The binder covered a surface of 3-ketoacyl-(acyl-carrier-protein) reductase made of a methionine-bearing helix, several neighbouring loops and the C-terminal tail. Aromatic and aliphatic side chains lay there among acidic ones.

Target sequence: MDELLSDKVAVITGGSSGIGRTIAKTFAEEGADIVVADVREDAREGGPPTHELISEETDSEATYVDCDVTEPDDLEASVEAAERYGGIDIMVNNAGIFRGEDFLDVSEREYDQLMDVNVKGVFFGAQAAAKRMVANGGGSIINLSSVAGLEGTGEYVTYCTSKGAVRLMTYALADKLGPEGVRVNAIHPGVIETAMTTDDVAIVGTEEGEMYEQMIPSRRFGTPTDVANGALYLASDLADYVTGESLVLDGGLTNTG

Starting binder, a 120-residue nanobody: QVQLQESGGGLVQAGGSLRLSCAASGSISRMSPLGWYRQAPGKQRELVAAINYHGYTYYANSVKGRFTISRDNAANTVYLQMNSLKPEDTAVYYCNVMRVGVNGDYKQYWGQGTQVTVSS

Modelled complex:
């Protein structure tokens, strides 16, 4: 079988953990060399750093770059690091944070913190990648939004705002960059079961989780691999005519009934 | 700030029927199920039935075939039709909204409860 990303170079923000780590590994298994751009080198879920895992388990090359996506200079440096593998072909703007809130009590500082990561980081990550891609005749930019960018909830208004902004930013960038051979698409994950644990109440393994799964058409939560496979499609030449698209990976949760 | 108001509880003979209503107000995501829990004296609160905006339902095994949950989206109201009631259905019934975060965490919001008593 031919590898879908042979000779491609990908930069993945938030690539040390969770969905980003799984995207990085999936792309490397398909022949891409990887720049892992993250504020931390070690995986939150444990195991070796993502770039070391890739070097040990695939024929691909990988490196880690310390990157705070709220700092445009760090995003530029992450894209520059891809030059060691021949220059960026794929940008995955995956870094993001989630916070529940009471809208009436949201401070300006809390708003700015979330927007800086989820919107500013995507905007300038896309900009850094696009400058190189335009100069080199094309590429693929993939922005991680959410089903919260499609349907709002009052429980996390700032988060929904940020993911809606990523969605429309994606459409505007696709229009701007399409003539330059750069495709720009968004992924909208639903509820994704990760290996990481938190102090919050987790739904997996409870009767509430069983109930919620029955309300998803596919009758299960998504996995990081489900998201990574969607990203792989969008990054590959199989998606050559796909730009300005919102790929919804939610098991049918939002659009059916 | 979700607000939940239950009604329709009361006393009924075994084999009888009741319909519970819950009016929900405030901001509720279309992805957040509305439902019913119950708590009998000396027991833990247990899930009875739930329904989402699109009409997908869940029922506890103890009530399948006897209880029907439905939703009026325009009125933002959920109903629990309880048929063939048994004395073991005696409990305080609570309306519930469950918010599931995209990270897989959840929180629950509760009404005040309404008493259902089934006499033999």
């Amino acid at each position: 079988m031919d590898e879908l990303l042979s000779d491609k170079v990908a930069v993945i923000t938030g690539g040390s953990s969770g969905i980003g780590r799984t995207i990085a590994k999936t792309f490397a298994e398909e022949g891409a060399d990887i720049v892992v751009a993250d504020v931390r080198e070690d995986a939150r879920e444990g195991g070796p750093p993502t770039h070391e895992l890739i070097s040990e388990e695939t024929d691909s090359e990988a490196t880690y770059v310390d990157c705070d996506v709220t700092e445009p200079d760090d995003l530029e440096a992450s894209v520059e690091a891809a030059e060691r593998y021949g220059g960026i072909d794929i940008m995955v703007n995956n870094a993001g944070i989630f916070r529940g809130e009471d809208f009436l009590d949201v401070s300006e500082r809390e708003y700015d913190q979330l927007m800086d990561v989820n919107v500013k980081g995507v905007f300038f990550g896309a900009q850094a990648a696009a400058k190189r891609m335009v100069a080199n005749g094309g590429g693929s930019i993939i922005n991680l939004s959410s089903v919260a960018g499609l349907e709002g909830t009052g429980e996390y208004v700032t988060y929904c705002t940020s993911k809606g902004a990523v969605r429309l930013m994606t459409y505007a960038l696709a229009d701007k960059l399409g003539p330059e051979g750069v495709r720009v698409n968004a992924i909208h994950p639903g509820v994704i079961e990760t290996a990481m644990t938190t102090d919050d109440v987790a739904i997996v393994g409870t009767e509430e989780g069983e109930m919620y799964e029955q309300m998803i058409p596919s009758r299960r939560f998504g996995t990081p691999t489900d998201v990574a496979n969607g990203a792989l499609y969008l990054a590959s030449d199989l998606a050559d005519y796909v730009t300005g698209e919102s790929l919804v990976l939610d098991g049918g949760l939002t659009n059916t009934g | 700030q979700v607000q939940l108001q239950e009604s329709g509880g009361g006393l009924v003979q075994a084999g009888g029927s009741l319909r519970l209503s819950c009016a929900a107000s405030g901001s509720i995501s279309r992805m957040s199920p509305l439902g019913w829990y119950r708590q009998a004296p000396g027991k833990q609160r247990e899930l009875v039935a739930a329904i989402n905006y699109h009409g997908y339902t869940y029922y506890a095994n103890s009530v399948k075939g006897r209880f029907t949950i439905s939703r009026d989206n325009a009125a933002n109201t959920v109903y629990l039709q309880m048929n063939s009631l048994k004395p073991e259905d005696t409990a305080v019934y609570y309306c519930n909204v469950m918010r599931v975060g995209v990270n897989g965490d959840y929180k629950q919001y509760w009404g005040q409860g309404t008493q259902v008593t089934v006499s033999s």

Residues were numbered sequentially along each chain, without an antibody numbering scheme. All structures and outcomes were computed predictions, untested by experiment. Each mutant was made from the best design up to that point, called the parent sequence.

## Mutant 1

Predicted affinity after mutating proline 33 to valine stood about level with that of the parent sequence. In CDR1, both side chains lay against Met211, Tyr212 and Met215 of the target helix, suggesting that either small nonpolar residue suited this patch. Proline was retained.

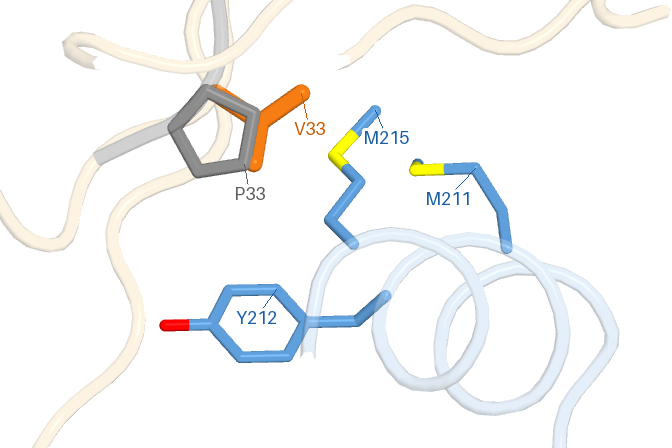
Proline 33 to valine, with the old side chain in gray, the new one in orange, and target Met211, Tyr212 and Met215 in blue. Dashes in these pictures mark polar contacts in a single prediction; the description keeps to bonds found in a majority of the models.

## Mutant 2

Changing aspartate 105 to serine produced tighter predicted binding than the parent sequence. The CDR3 aspartate had touched target Asp200 and Val201, putting two negative charges close together. Serine still touched Asp200 but carried no charge, which probably relieved the repulsion. This mutant became the parent sequence.

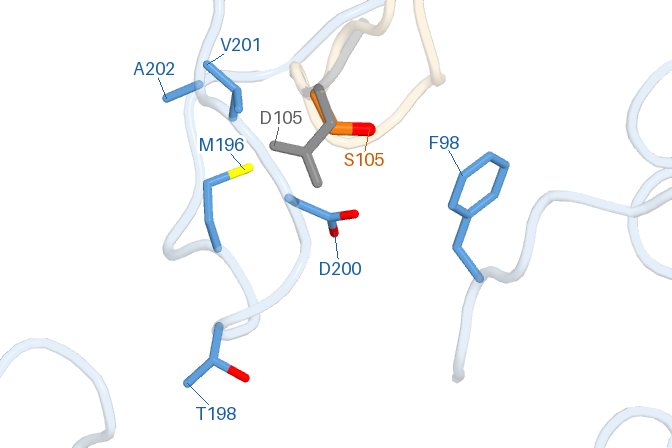
Aspartate 105 to serine, near target Met196, Asp200 and Val201.

## Mutant 3

For serine 105 to arginine with tyrosine 106 to proline, the direction of predicted binding was steeply downward. Binder Tyr106 had made a backbone hydrogen bond with target Val201 and rested against Val201, Ala202, Ile203 and Glu208. The mutant could not be placed reliably, so its contacts were unknown. Proline lacks both an amide hydrogen and an aromatic ring, a plausible cause, although the arginine could also have contributed. Both were discarded.

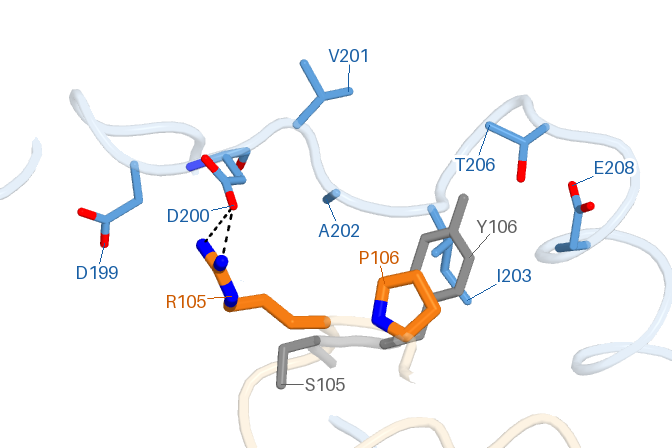
Serine 105 to arginine and tyrosine 106 to proline, with target Asp200, Val201, Ile203 and Glu208.

## Mutant 4

With alanine 50 mutated to valine and arginine 99 to asparagine, modelled binding appeared diminished. Val50 in CDR2 reached target Met215 as well as Met211, while Asn99 in CDR3 replaced a salt bridge to target Glu155 with a hydrogen bond. Framework Tyr37 also lost its hydrogen bond to target Glu208. These polar losses may have outweighed the added packing, but neither mutation was tested alone. The parent sequence stayed.

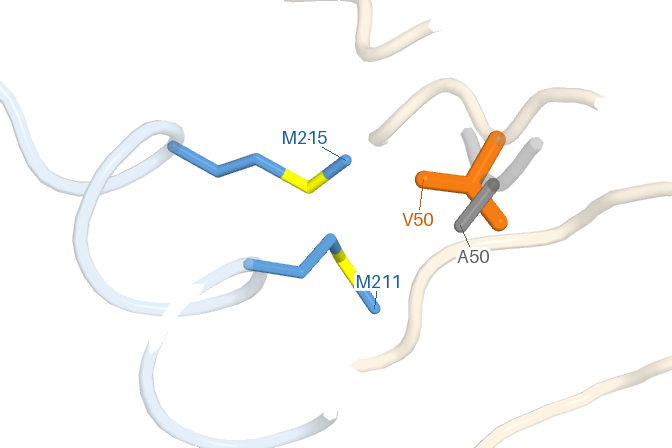
Alanine 50 to valine, beside target Met211 and Met215.

## Mutant 5

After tyrosine 56 to phenylalanine and threonine 57 to glycine, computed affinity roughly matched that of the parent sequence. Phe56 kept the contact with target Met215 and added Gln214. Binder Thr57 had only grazed Met215, and glycine made no consistent contact. Neither CDR2 hydroxyl seemed essential, and the pair was not adopted.

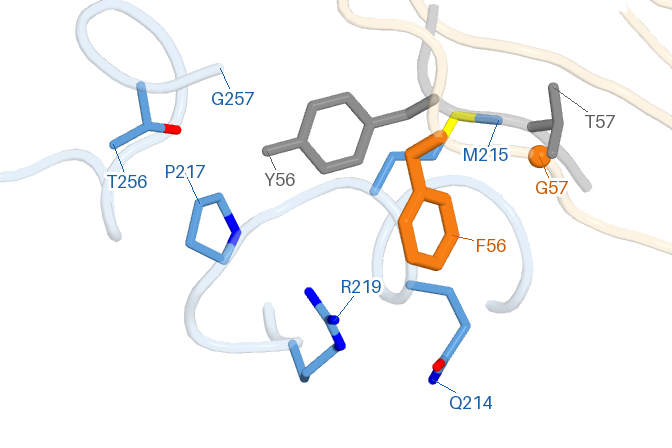
Tyrosine 56 to phenylalanine and threonine 57 to glycine, with target Gln214, Met215 and Pro217.

## Mutant 6

Tyrosine 58 to methionine with glycine 101 to serine gave looser predicted binding than the parent sequence. Met58 in CDR2 still lay on target Met211, and Ser101 in CDR3 pressed on target Phe98, which glycine had only brushed. Elsewhere, binder Ser105 gained a hydrogen bond to target Asp200, while binder Met31 lost its backbone hydrogen bond to Tyr212. These mixed changes offered no clear explanation. Neither mutation was kept.

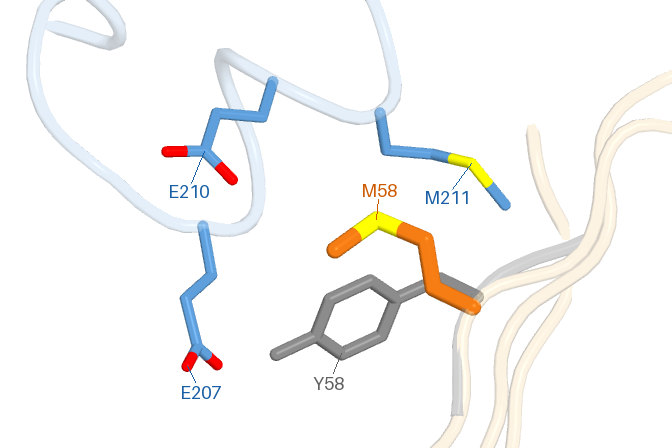
Tyrosine 58 to methionine near target Glu207, Glu210 and Met211, with the old binder superimposed on the new pose.

## Mutant 7

Proline 33 to lysine with tyrosine 106 to serine sent predicted binding sharply downward. No dependable complex emerged. Lysine would have brought a charge to the nonpolar patch around target Met211 and Met215, and serine removed the ring that had covered target Ala202 and Ile203. Either could have been responsible, and both were dropped.

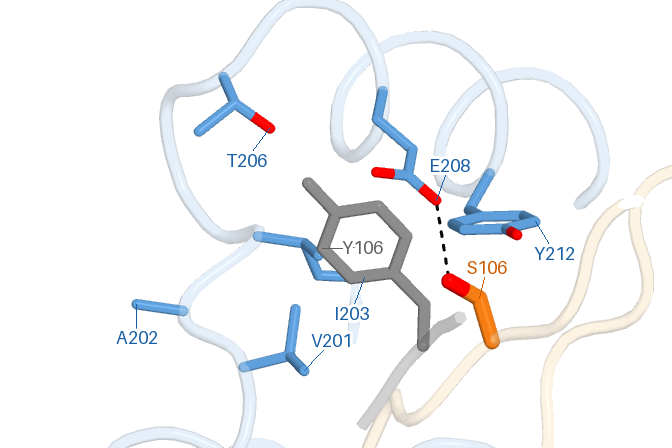
Tyrosine 106 to serine, with target Val201, Ala202, Ile203 and Glu208.

## Mutant 8

In the presence of tyrosine 58 to phenylalanine and tyrosine 106 to aspartate, computed binding appeared greatly diminished. The binder's position was again uncertain. Position 58 lost only a hydroxyl, whereas position 106 traded its ring for a negative charge near target Glu208. The aspartate was thus the likelier cause, though it was not isolated. The parent sequence was retained.

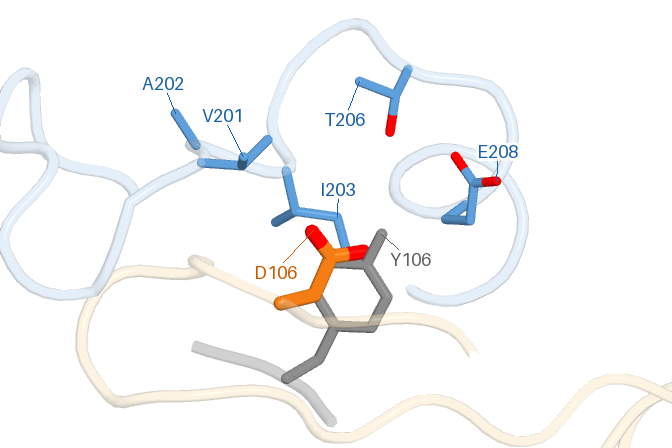
Tyrosine 106 to aspartate, near target Val201, Ile203 and Glu208.

## Mutant 9

Predicted affinity after valine 100 to phenylalanine stood below that of the parent sequence. The CDR3 ring kept valine's contacts with target Ile203 and Tyr212 and added Met211. However, Tyr212 lost its hydrogen bond to the backbone of binder Met31 and its contact with binder Pro33. The extra bulk may have disturbed CDR1, a cost that gains elsewhere, including a salt bridge from binder Lys107 to target Glu155, apparently did not repay. Valine stayed.

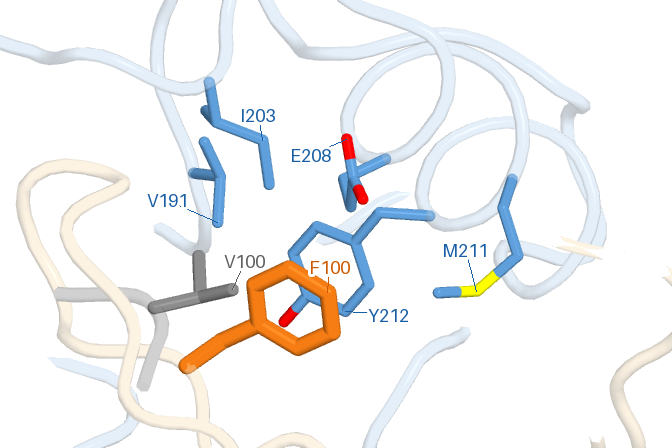
Valine 100 to phenylalanine, among target Ile203, Met211 and Tyr212.

## Mutant 10

Compared with the parent sequence, glycine 104 to aspartate produced far looser predicted binding. This CDR3 glycine had formed a backbone-to-backbone hydrogen bond with target Ile203, and the mutant yielded no trustworthy arrangement. A carboxylate was probably hard to accommodate so close to target Val191, Met196 and Ile203. The mutation was rejected.

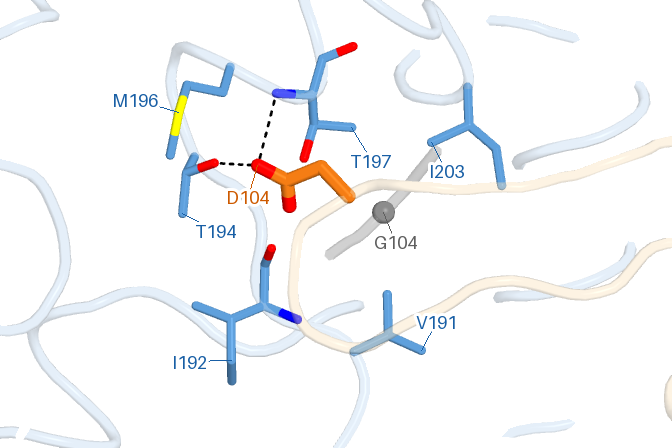
Glycine 104 to aspartate, with target Val191, Met196 and Ile203.

## Mutant 11

For glycine 104 to proline, the direction of modelled binding was strongly downward. No reliable complex was available to inspect, but proline cannot donate a backbone hydrogen bond and restricts loop shape. Either property could have disrupted the pairing with target Ile203. The parent sequence was unchanged.

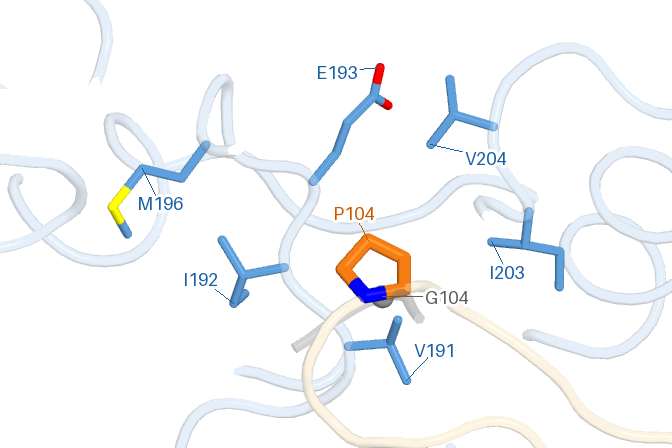
Glycine 104 to proline, with target Ile192, Glu193 and Ile203.

## Mutant 12

With arginine 30 to phenylalanine and valine 102 to phenylalanine, predicted binding appeared enhanced. In CDR1, Arg30 had scarcely reached target Glu151, whereas Phe30 lay against Val147, Glu151, Thr153 and Thr254. In CDR3, Phe102 kept valine's contacts with target Phe98 and Tyr159 and added Val147, Ala148 and Tyr156. Both rings plausibly buried more nonpolar surface, though their separate shares were unknown. The double mutant became the parent sequence.

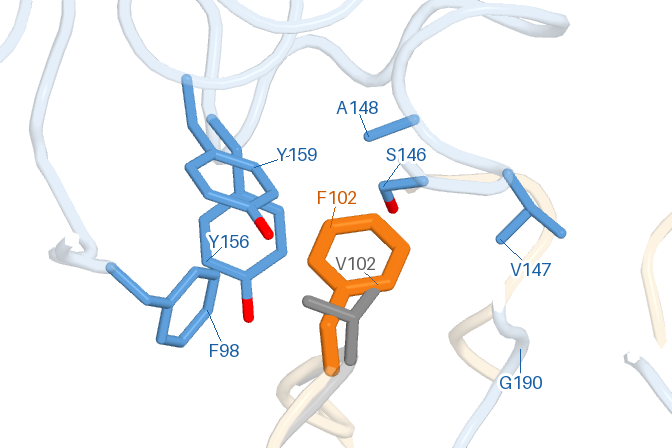
Valine 102 to phenylalanine, among target Phe98, Val147, Ala148, Tyr156 and Tyr159.

## Mutant 13

Computed affinity after tyrosine 58 to tryptophan and glutamine 108 to tyrosine fell far below that of the parent sequence. Trp58 touched target Met211 and Gln214, as tyrosine had. Tyr108 in CDR3 gained a hydrogen bond to target Glu208 while binder Tyr106 lost one, and binder His54 lost its bond to the backbone of target Thr254. These modest shifts did not explain so large a drop. Both mutations were discarded.

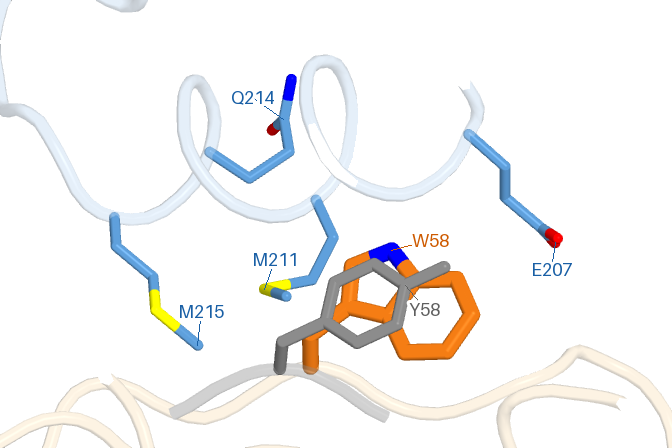
Tyrosine 58 to tryptophan, beside target Met211, Gln214 and Met215.

## Mutant 14

Tyrosine 56 to serine with glycine 104 to alanine gave tighter modelled binding than the parent sequence. Ser56 stayed on target Met215 but gave up Pro217, Gly257 and a hydrogen bond to Thr256. Ala104 preserved the backbone bond with target Ile203 and added contact with Glu193, while binder Ser105 now reached Met196. A methyl group apparently fitted where aspartate and proline had not, although the gain could not be assigned to either mutation. Both were carried forward.

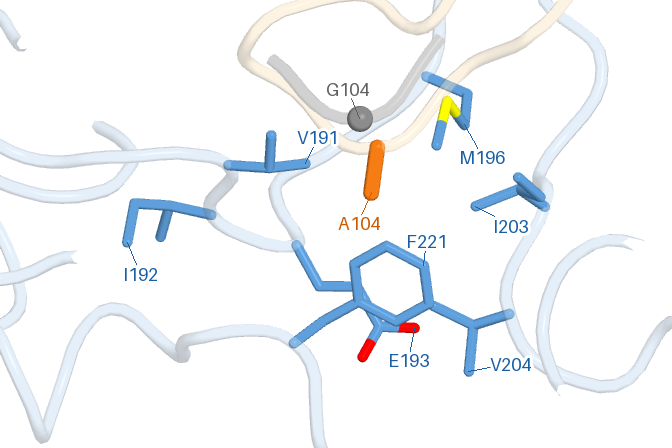
Glycine 104 to alanine, with target Glu193, Met196 and Ile203.

## Mutant 15

Proline 33 to valine with histidine 54 to tyrosine moved predicted binding in no clear direction. Val33 added target Met211 to proline's contacts with Tyr212 and Met215. Tyr54 in CDR2 reproduced histidine's hydrogen bond to target Glu151 and its contact with Thr254, and also reached Leu253. The extra contacts brought no evident benefit, so the parent sequence stayed.

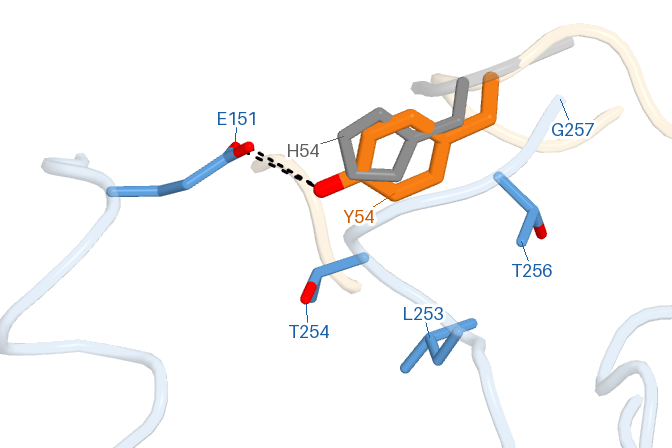
Histidine 54 to tyrosine, near target Glu151, Leu253 and Thr254.

## Mutant 16

In the presence of tyrosine 58 to serine and asparagine 103 to glutamine, predicted binding appeared much diminished. Ser58 kept target Met211 but lost Gln214. At CDR3 position 103, the hydrogen bond switched from target Asp200 to Thr194, and framework Tyr37 lost its bond to target Glu208. Reduced cover of the helix or the rearranged polar contacts could have been responsible. Neither mutation was kept.

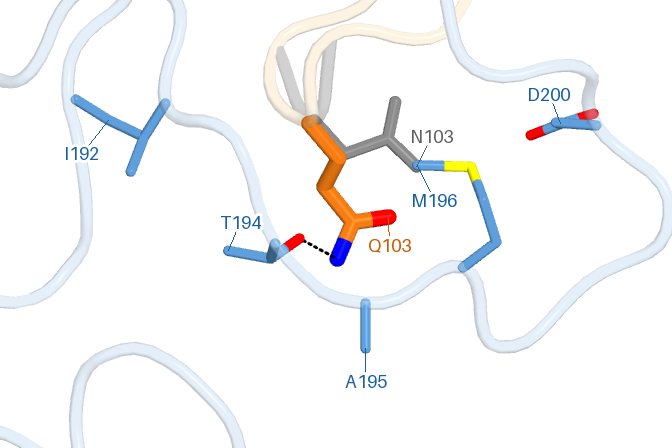
Asparagine 103 to glutamine, with target Thr194, Met196 and Asp200.

## The resulting design

Mutant 14 was the best overall, with far stronger predicted binding than the starting nanobody. It carried arginine 30 to phenylalanine, tyrosine 56 to serine, valine 102 to phenylalanine, glycine 104 to alanine and aspartate 105 to serine.

Final sequence: QVQLQESGGGLVQAGGSLRLSCAASGSISFMSPLGWYRQAPGKQRELVAAINYHGSTYYANSVKGRFTISRDNAANTVYLQMNSLKPEDTAVYYCNVMRVGFNASYKQYWGQGTQVTVSS

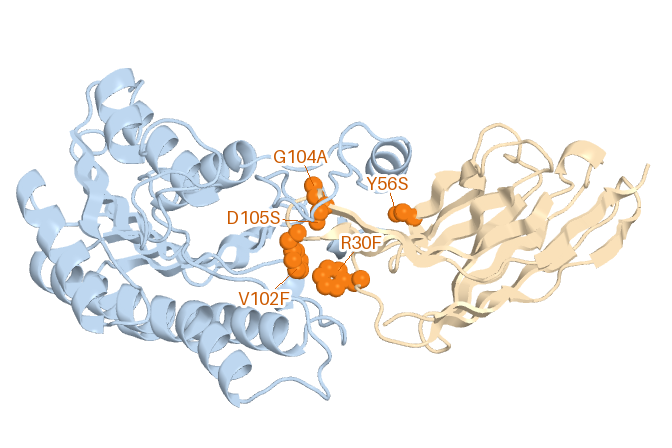
The whole final complex, with the target in pale blue, the binder in pale orange and side chains that differ from the start as orange spheres.

## What the predictions favored

The predictions favored a CDR3 whose backbone paired with the target, through binder positions 102, 104 and 106 against target Ile192, Ile203 and Val201. They preferred valine to phenylalanine at 100, glycine or alanine at 104, and neutral serine at 105 beside target Asp200. Phenylalanines at 30 and 102 were favored as a pair, the latter among the target's aromatic rings. Binder Arg99 supplied a positive charge to target Glu155, and binder Tyr37 and Tyr106 offered hydrogen bonds to Glu208. Binder position 33 accepted proline or valine against the helix, and positions 54, 56 and 57 tolerated the changes tried.

The clearest things to avoid were aspartate at 104 or 105, proline at 104 and a bulky ring at 100. Every mutant that replaced binder Tyr58 or Tyr106 also had weaker predicted binding, which argued for keeping both, although neither was ever changed alone. Added contacts did not by themselves ensure better predicted affinity, particularly when existing hydrogen bonds were lost.